# Interface mutations in a nanobody designed against an RTX toxin-activating lysine-acyltransferase

The target was an RTX toxin-activating lysine-acyltransferase from Azospirillaceae.

Target sequence, possibly a single domain: MPGRPQLTLAGALGEVVWLMMQSPGHRHLFLADLEWLVMPAMMLGQFRTFRSGDQIAGLALWAIVSEEVEKRLTAGVIRLAPAEWKSGDRLWLVELVAPFGGVDAMIEDLKTTVFHDKTFKIRLTGADGRSVVTDVAGAGTGD

Starting nanobody, numbered sequentially along the chain: EVQLVESGGGLVQAGGSLRLSCVASGINLSGQITAWYRQPPGNERDWVATISDWGTIYADSVKGRFTVSRDNAKNTLYLQMNSLEPEDTATYYCWDLFAQIWGQGTLVTVSS

Structure prediction before any mutation:
């Protein structure tokens, strides 16, 4: 193959869109929904792509929010204004896109890298359809 | 090899203005997400502003006073800083997200 081209915003967004098209929970989003769901996280560098070889296989988006924004996330309100993605010190894994599986591996990677010495919150939906907000400790937080 | 080189720092009185530049080589800033950060003396590096083809975003502490811009022909990122306050004293760094590269920094001192 020729040398890899420089990564760009357009290229990164293209991969994200392709990945979301593979996800039943994301494939029906409007392009305009990317403005509130994806772009703020990308502009702040609060995202991580996961790869199988050269191909994107997963995406994590996180926010670092105020107590007020955290209350809304806890209540199930997922839409954040762009400024709210970095509004405080409370770490939330807002979106985890894994249409090909590997959720546990993605979470373990985050615990050893970006969130190594931090605790973060995630909303998990159980088999009964109810969601639960769960704290996850980074690998370096020590117990 | 990719490099970012900041310049334009210096001593300025409170209420004054200063324009910082960040010249990139080895990478085209067009299509990138690039940002300014600052590190006040004895403190951690804080995010200031980000620019991409999609738009710009600013930290609350600088909104309305600072403007980030980019000249793709010169491959240069700018930070226009107005209404400077002593709390703006810091070493200012530019950052390219996709290249994962920091510049060496340029010092801004705002005197009262």
């Amino acid at each position: 193959m020729p040398g890899r081209p420089q990564l760009t915003l357009a290229g990164a967004l293209g991969e994200v869109v392709w990945l979301m098209m593979q996800s039943p929970g994301h494939r029906h989003l409007f392009l305009a929904d990317l403005e509130w769901l994806v772009m703020p996280a990308m502009m702040l560098g609060q995202f991580r792509t996961f790869r199988s070889g050269d191909q994107i296989a997963g995406l994590a988006l996180w926010a670092i929010v105020s107590e007020e924004v955290e209350k809304r996330l806890t209540a199930g309100v997922i839409r954040l204004a762009p400024a709210e993605w970095k509004s405080g010190d409370r770490l939330w894994l807002v979106e985890l896109v894994a249409p090909f599986g590997g959720v546990d591996a993605m979470i373990e990677d985050l615990k050893t890298t970006v969130f190594h010495d931090k605790t973060f919150k995630i909303r998990l939906t159980g088999a009964d359809g109810r969601s639960v907000v769960t704290d996850v400790a980074g690998a370096g937080t020590g117990d | 090899e990719v490099q970012l080189v900041e310049s334009g720092g210096g001593l300025v009185q409170a209420g004054g203005s200063l324009r910082l530049s960040c010249v990139a080589s080895g990478i085209n800033l067009s299509g990138q997400i690039t940002a300014w950060y600052r590190q006040p003396p004895g403190n951690e590096r804080d995010w200031v502003a980000t620019i991409s083809d999609w738009g710009t975003i600013y930290a609350d502490s600088v909104k309305g006073r600072f403007t980030v811009s980019r000249d793709n022909a010169k491959n240069t990122l700018y930070l226009q800083m107005n209404s400077l306050e002593p709390e703006d004293t810091a070493t200012y760094y530019c950052w390219d997200l996709f290249a994962q590269i920091w510049g060496q920094g340029t010092l801004v001192t705002v005197s009262s």

All structures and outcomes described here were computed predictions, and none was measured experimentally.

## I33->Y and S52->A

The starting nanobody was the first parent. Its I33 in CDR1, which rested against target L9, M42 and M43, became tyrosine, while S52 in CDR2, also against M43, became alanine. The variant underperformed severely in silico. It had no reliable binding pose. Tyrosine may have crowded the methionines, although removing the serine hydroxyl could also have mattered.

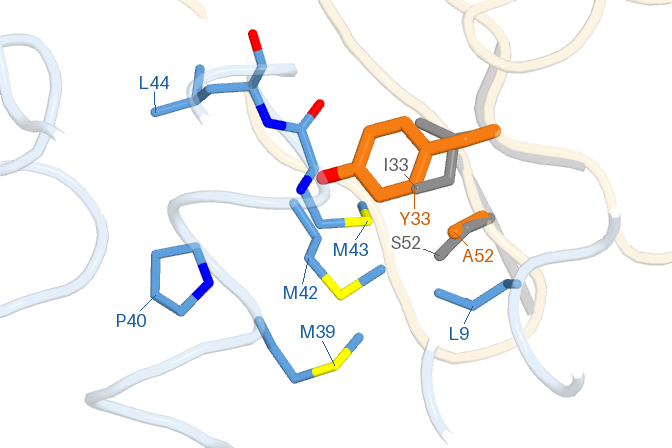
I33->Y and S52->A on the parent's pose, with old side chains gray, new ones orange, and target L9, M39, P40, M42, M43 and L44 blue. Here and below, any dashes link polar atoms that lie close in one sampled model; some don't hold up in repeat predictions, and the text doesn't count them.

## T56->S and I57->V

Two CDR2 residues each lost a methyl group: T56, which grazed target M43, and I57, which lay against M43 and L44. Together the mutations were predicted to diminish binding sharply. The complex could not be modelled with confidence. Since I57 had made the fuller contact, reduced hydrophobic coverage there was a plausible cause.

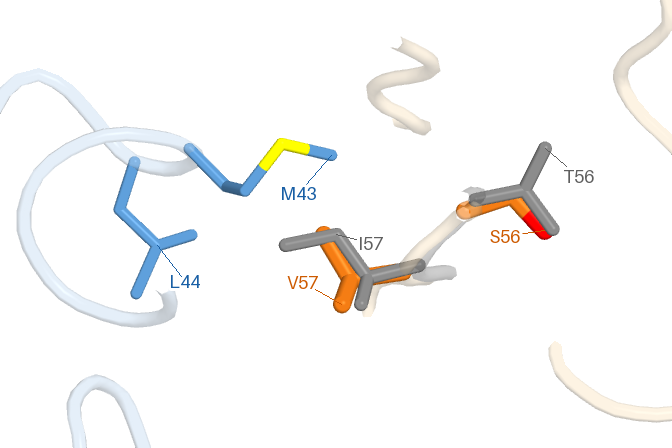
T56->S and I57->V beside target M43 and L44.

## I27->L and W54->D

Leucine replaced CDR1 residue I27, which brushed target Q6, and aspartate replaced CDR2 residue W54, which covered target E35, M39 and M43. This pair was expected to hurt greatly. No dependable pose emerged. Aspartate would have uncovered two methionines and brought a negative charge near E35, making it the likelier culprit.

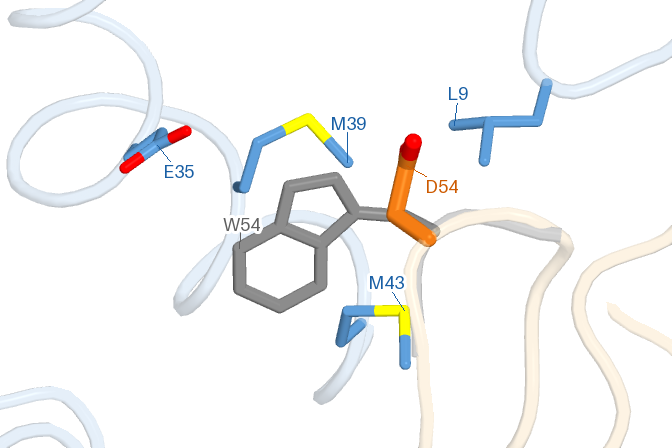
W54->D on the parent's pose, with target L9, E35, M39 and M43.

## T50->A and F98->I

In CDR2, T50 hydrogen-bonded to the backbone of target M43 and leaned on that residue; in CDR3, F98 contacted target L7, T8, L9 and A12. With alanine and isoleucine in their places, the variant fell far below the parent in silico. Its placement was uncertain. Alanine lacks threonine's hydrogen-bonding hydroxyl, a possible cost that could not be separated from the change in shape at position 98.

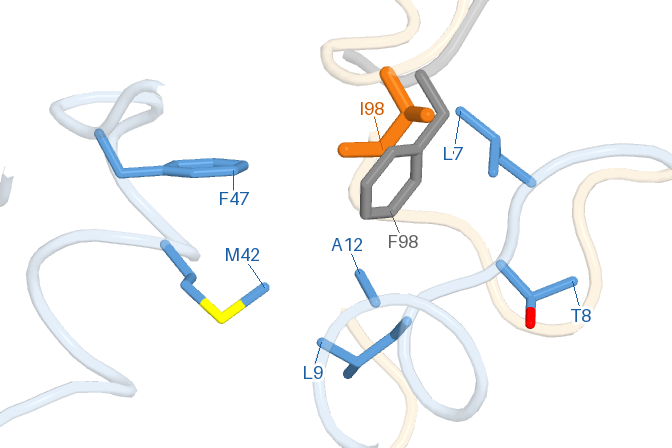
F98->I on the parent's pose, among target L7, T8, L9, A12, M42 and F47.

## I51->S and S52->K

Serine replaced nanobody I51, which only skimmed target M43, and lysine replaced S52, which sat directly against it. A large drop in binding was predicted. The new contacts could not be established, but a long, charged lysine probably suited the nonpolar methionine poorly. Losing I51 may also have loosened the base of CDR2.

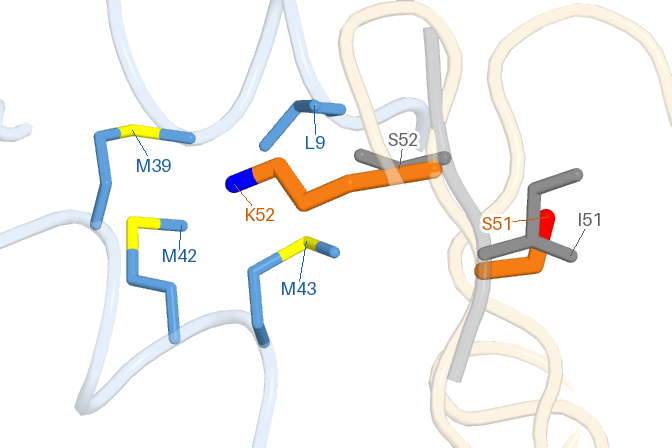
I51->S and S52->K on the parent's pose, near target L9, M39, M42 and M43.

## I33->L and S52->G

Nanobody I33, nestled against target L9, M42 and M43, became its isomer leucine, and S52, beside M43, became glycine. The variant underperformed the parent by a wide margin in silico and lacked a credible pose. Because leucine preserved hydrophobicity, the result pointed to altered branching at position 33, lost contact and added flexibility at position 52, or both.

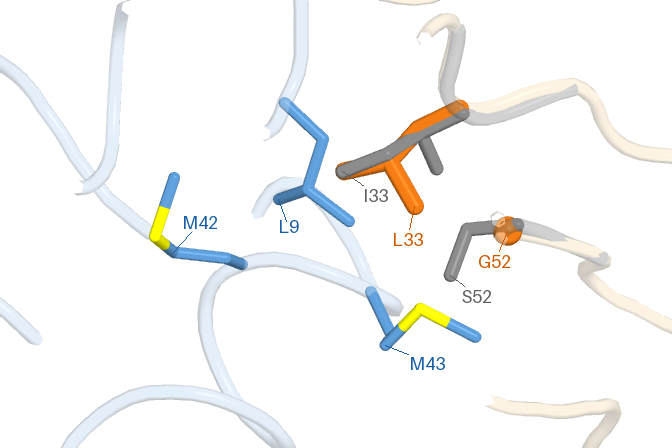
I33->L and S52->G on the parent's pose, facing target L9, M42 and M43.

## G31->S and L97->M

CDR1 residue G31 shared a main-chain hydrogen bond with target L9, and CDR3 residue L97 rested on target F47. Substituting serine and methionine, respectively, was expected to hurt badly. The binding geometry was unresolved. Glycine may have permitted a backbone conformation that serine disfavors, although the longer methionine could also have fitted poorly.

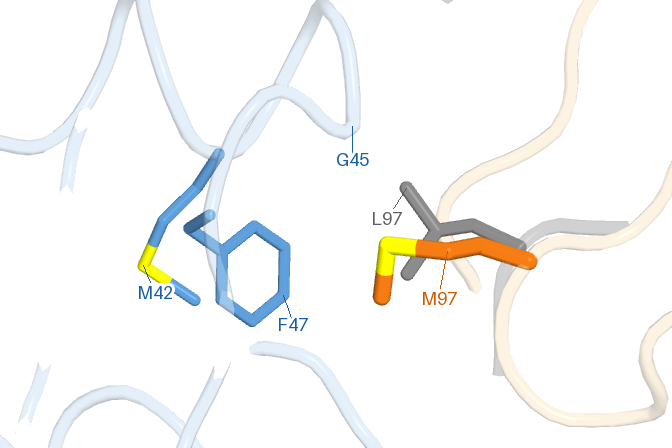
L97->M on the parent's pose, with target M42, G45 and F47.

## Q32->H and W54->F

Histidine replaced CDR1 residue Q32, which hydrogen-bonded to the backbone of target L7, and phenylalanine replaced nanobody W54 over target E35, M39 and M43. The mutations were predicted to diminish binding. No trustworthy pose was obtained. The loss was milder than in the W54->D variant, consistent with some value in an aromatic ring, though the accompanying mutations differed.

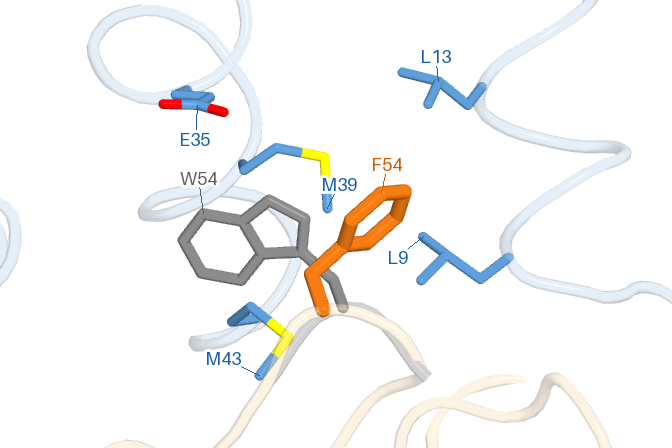
W54->F on the parent's pose, with target L9, L13, E35, M39 and M43.

## L97->E and F98->H

Glutamate and histidine were introduced at CDR3 residues L97, which contacted target F47, and F98, which lay along target L7, T8, L9 and A12. In silico, the variant underperformed heavily. It could not be placed reliably, perhaps because burying polar groups, particularly a carboxylate beside F47, cost too much hydration.

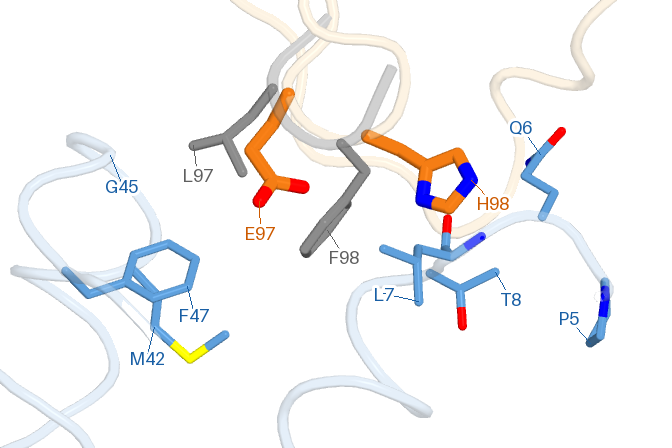
L97->E and F98->H on the parent's pose, near target Q6, L7, T8, M42 and F47.

## L97->V and Q100->R

Nanobody L97, on target F47, was shortened to valine, while Q100, a CDR3 residue without a persistent target contact, became arginine. The variant greatly outperformed the starting design in silico and became the parent.

V97 kept the contact with F47, and nanobody F98 gained a backbone hydrogen bond to target Q6. The compact valine may have let CDR3 settle more favorably. R100 lay near target R48, a pairing of like charges that did not explain the gain. Neither mutation was tested alone, so neither could be given the credit.

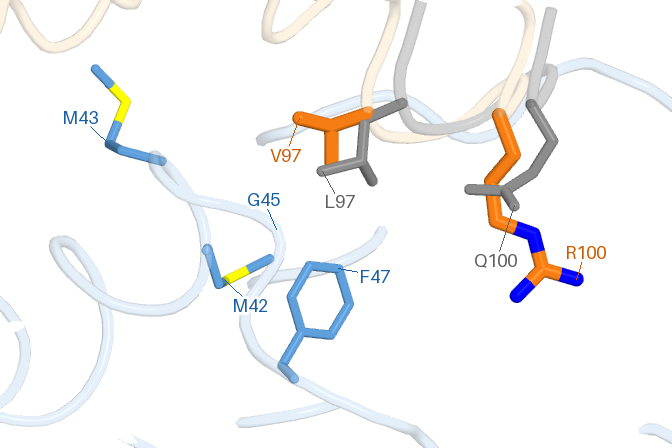
L97->V and Q100->R with target M42, M43, G45 and F47.

## I33->F and Y58->V

In the new parent, phenylalanine replaced I33, which met target L9, M42 and M43, and valine replaced CDR2 residue Y58, which had no stable partner. Binding was predicted to diminish steeply, and no convincing pose was found. As with tyrosine, an aromatic ring at position 33 may have been too bulky, though an indirect effect of Y58->V remained possible.

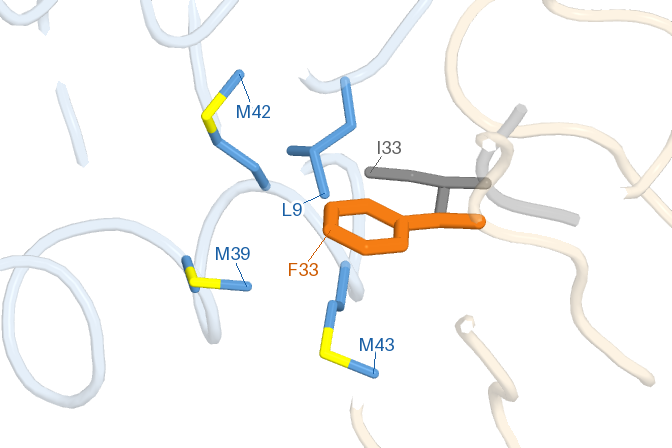
I33->F beside target L9, M39, M42 and M43.

## W54->T and T56->H

Within CDR2, W54 spanned target E35, M39 and M43, whereas T56 touched M43 only lightly. Changing them to threonine and histidine was expected to hurt substantially. The resulting interface was undefined. Threonine probably could not cover the methionines as the broad indole had, in keeping with the earlier W54 variants.

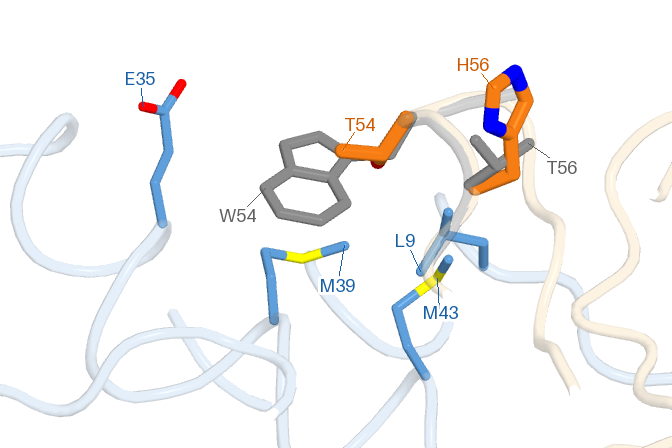
W54->T and T56->H on the parent's pose, with target L9, E35, M39 and M43.

## G31->N and S52->D

Nanobody G31, bonded through its backbone to target L9, became asparagine, and S52, against target M43, became aspartate. Marked underperformance followed in silico, with no reliable arrangement of the chains. Both sites may have had little spare room, and aspartate would also have placed a charge against a nonpolar surface.

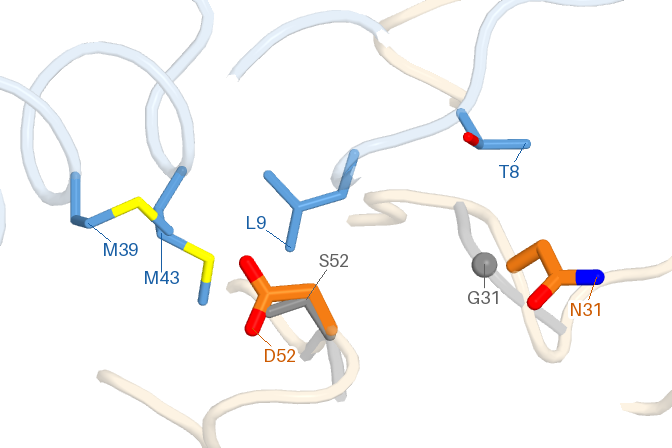
G31->N and S52->D on the parent's pose, near target T8, L9, M39 and M43.

## I57->G and W95->T

Glycine replaced nanobody I57, which covered target M43 and L44, and threonine replaced CDR3 residue W95, which made no lasting target contact. The pair was predicted to diminish binding drastically. The pose was indeterminate. Removing the I57 side chain presumably exposed hydrophobic surface, while W95 may have supported the nanobody's own structure.

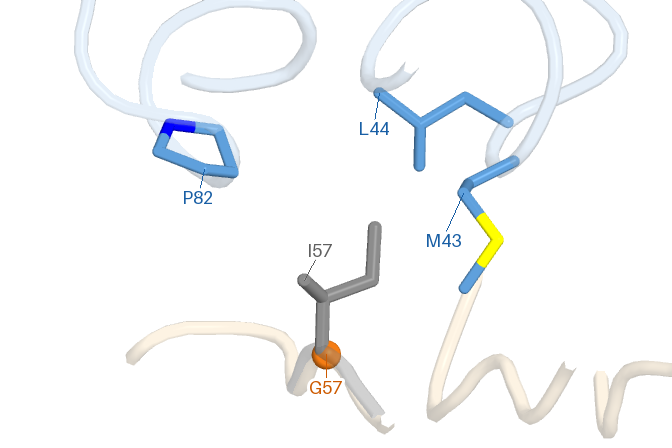
I57->G on the parent's pose, with target M43, L44 and P82.

## I27->V and Y58->R

Nanobody I27, which in this parent rested against target Q6, became valine, and Y58, still without a regular partner, became arginine. Predicted binding was essentially unchanged, and the parent was retained. V27 only brushed Q6, and R58 just reached target A83, suggesting that both positions were peripheral.

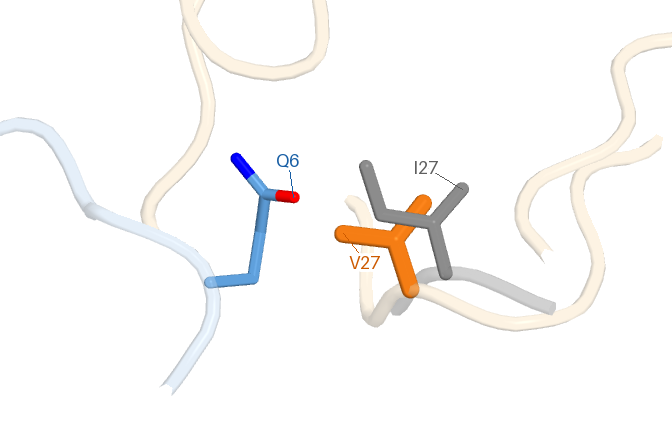
I27->V next to target Q6.

## N28->T and F98->L

CDR1 residue N28 had no consistent target contact, whereas CDR3 residue F98 formed a backbone hydrogen bond to target Q6 and contacted L7, T8, L9, A12 and F47. Their replacement by threonine and leucine was predicted to boost binding, and this variant became the parent.

T28 now made a backbone hydrogen bond to Q6, while L98 kept only the contact with T8. Anchoring Q6 from CDR1 may have outweighed the lost aromatic contacts, or leucine may have fitted with less strain. The paired change could not distinguish these explanations.

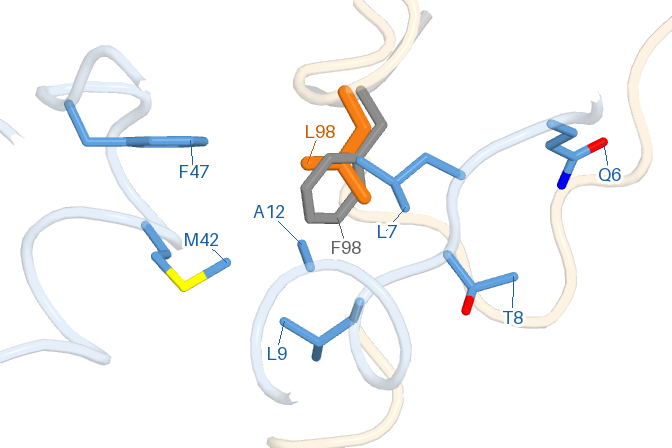
F98->L among target Q6, L7, T8, L9, A12, M42 and F47.

## T28->I and T50->L

Isoleucine replaced nanobody T28, which hydrogen-bonded to target Q6, and leucine replaced T50, which touched target M43 and bonded to its backbone. The combination was expected to hurt severely and was not kept.

The nanobody adopted a different pose, with I28 making a main-chain hydrogen bond to target G76 and contacting V77, and L50 lying against target H28, L29 and F30. Exchanging the T50 hydroxyl for extra bulk may have disfavored the original site, consistent with the loss seen in the T50->A variant.

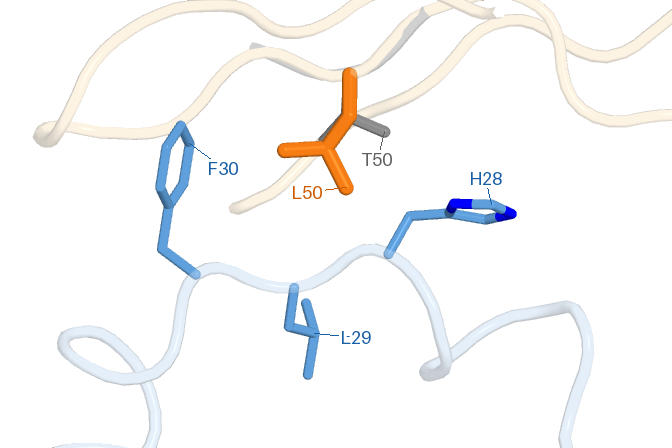
T50->L with target H28, L29 and F30, with the parent superimposed on the variant's pose.

## The design carrying N28->T, L97->V, F98->L and Q100->R

The best design combined these four mutations. It far outperformed the starting nanobody in silico, and its interface was predicted with confidence.

Final sequence: EVQLVESGGGLVQAGGSLRLSCVASGITLSGQITAWYRQPPGNERDWVATISDWGTIYADSVKGRFTVSRDNAKNTLYLQMNSLEPEDTATYYCWDVLARIWGQGTLVTVSS

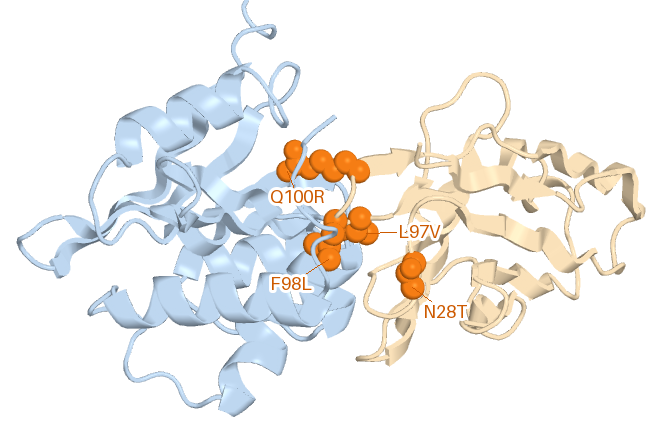
The final complex, with the target pale blue, the nanobody pale orange and side chains that differ from the start shown as orange spheres.

## What the predictions favored

The predictions favored close, largely nonpolar coverage of the target helix bearing M39, M42, M43 and L44. The nanobody supplied this through branched aliphatic I33 and I57, a broad aromatic W54, a small neutral S52, and T50, which hydrogen-bonded to the target backbone. Framework W47 extended the contact over target L44 and K86.

Near the target's N-terminus, the preferred design made backbone hydrogen bonds from G31 to target L9 and from T28 to target Q6, with nanobody I27 and Q32 also resting on Q6. In CDR3, modest aliphatic side chains sufficed: V97 on target F47 and L98 on target T8. Nanobody R100 was carried along without an evident favorable contact, and positions 27 and 58 tolerated valine and arginine together.

The predictions disfavored variants that placed aromatic rings at nanobody position 33, introduced charge at 52, 54 or 97, shrank W54 or I57, added a side chain to G31, or removed the T50 hydroxyl. Because every variant carried two mutations, these preferences for individual positions remained inferences.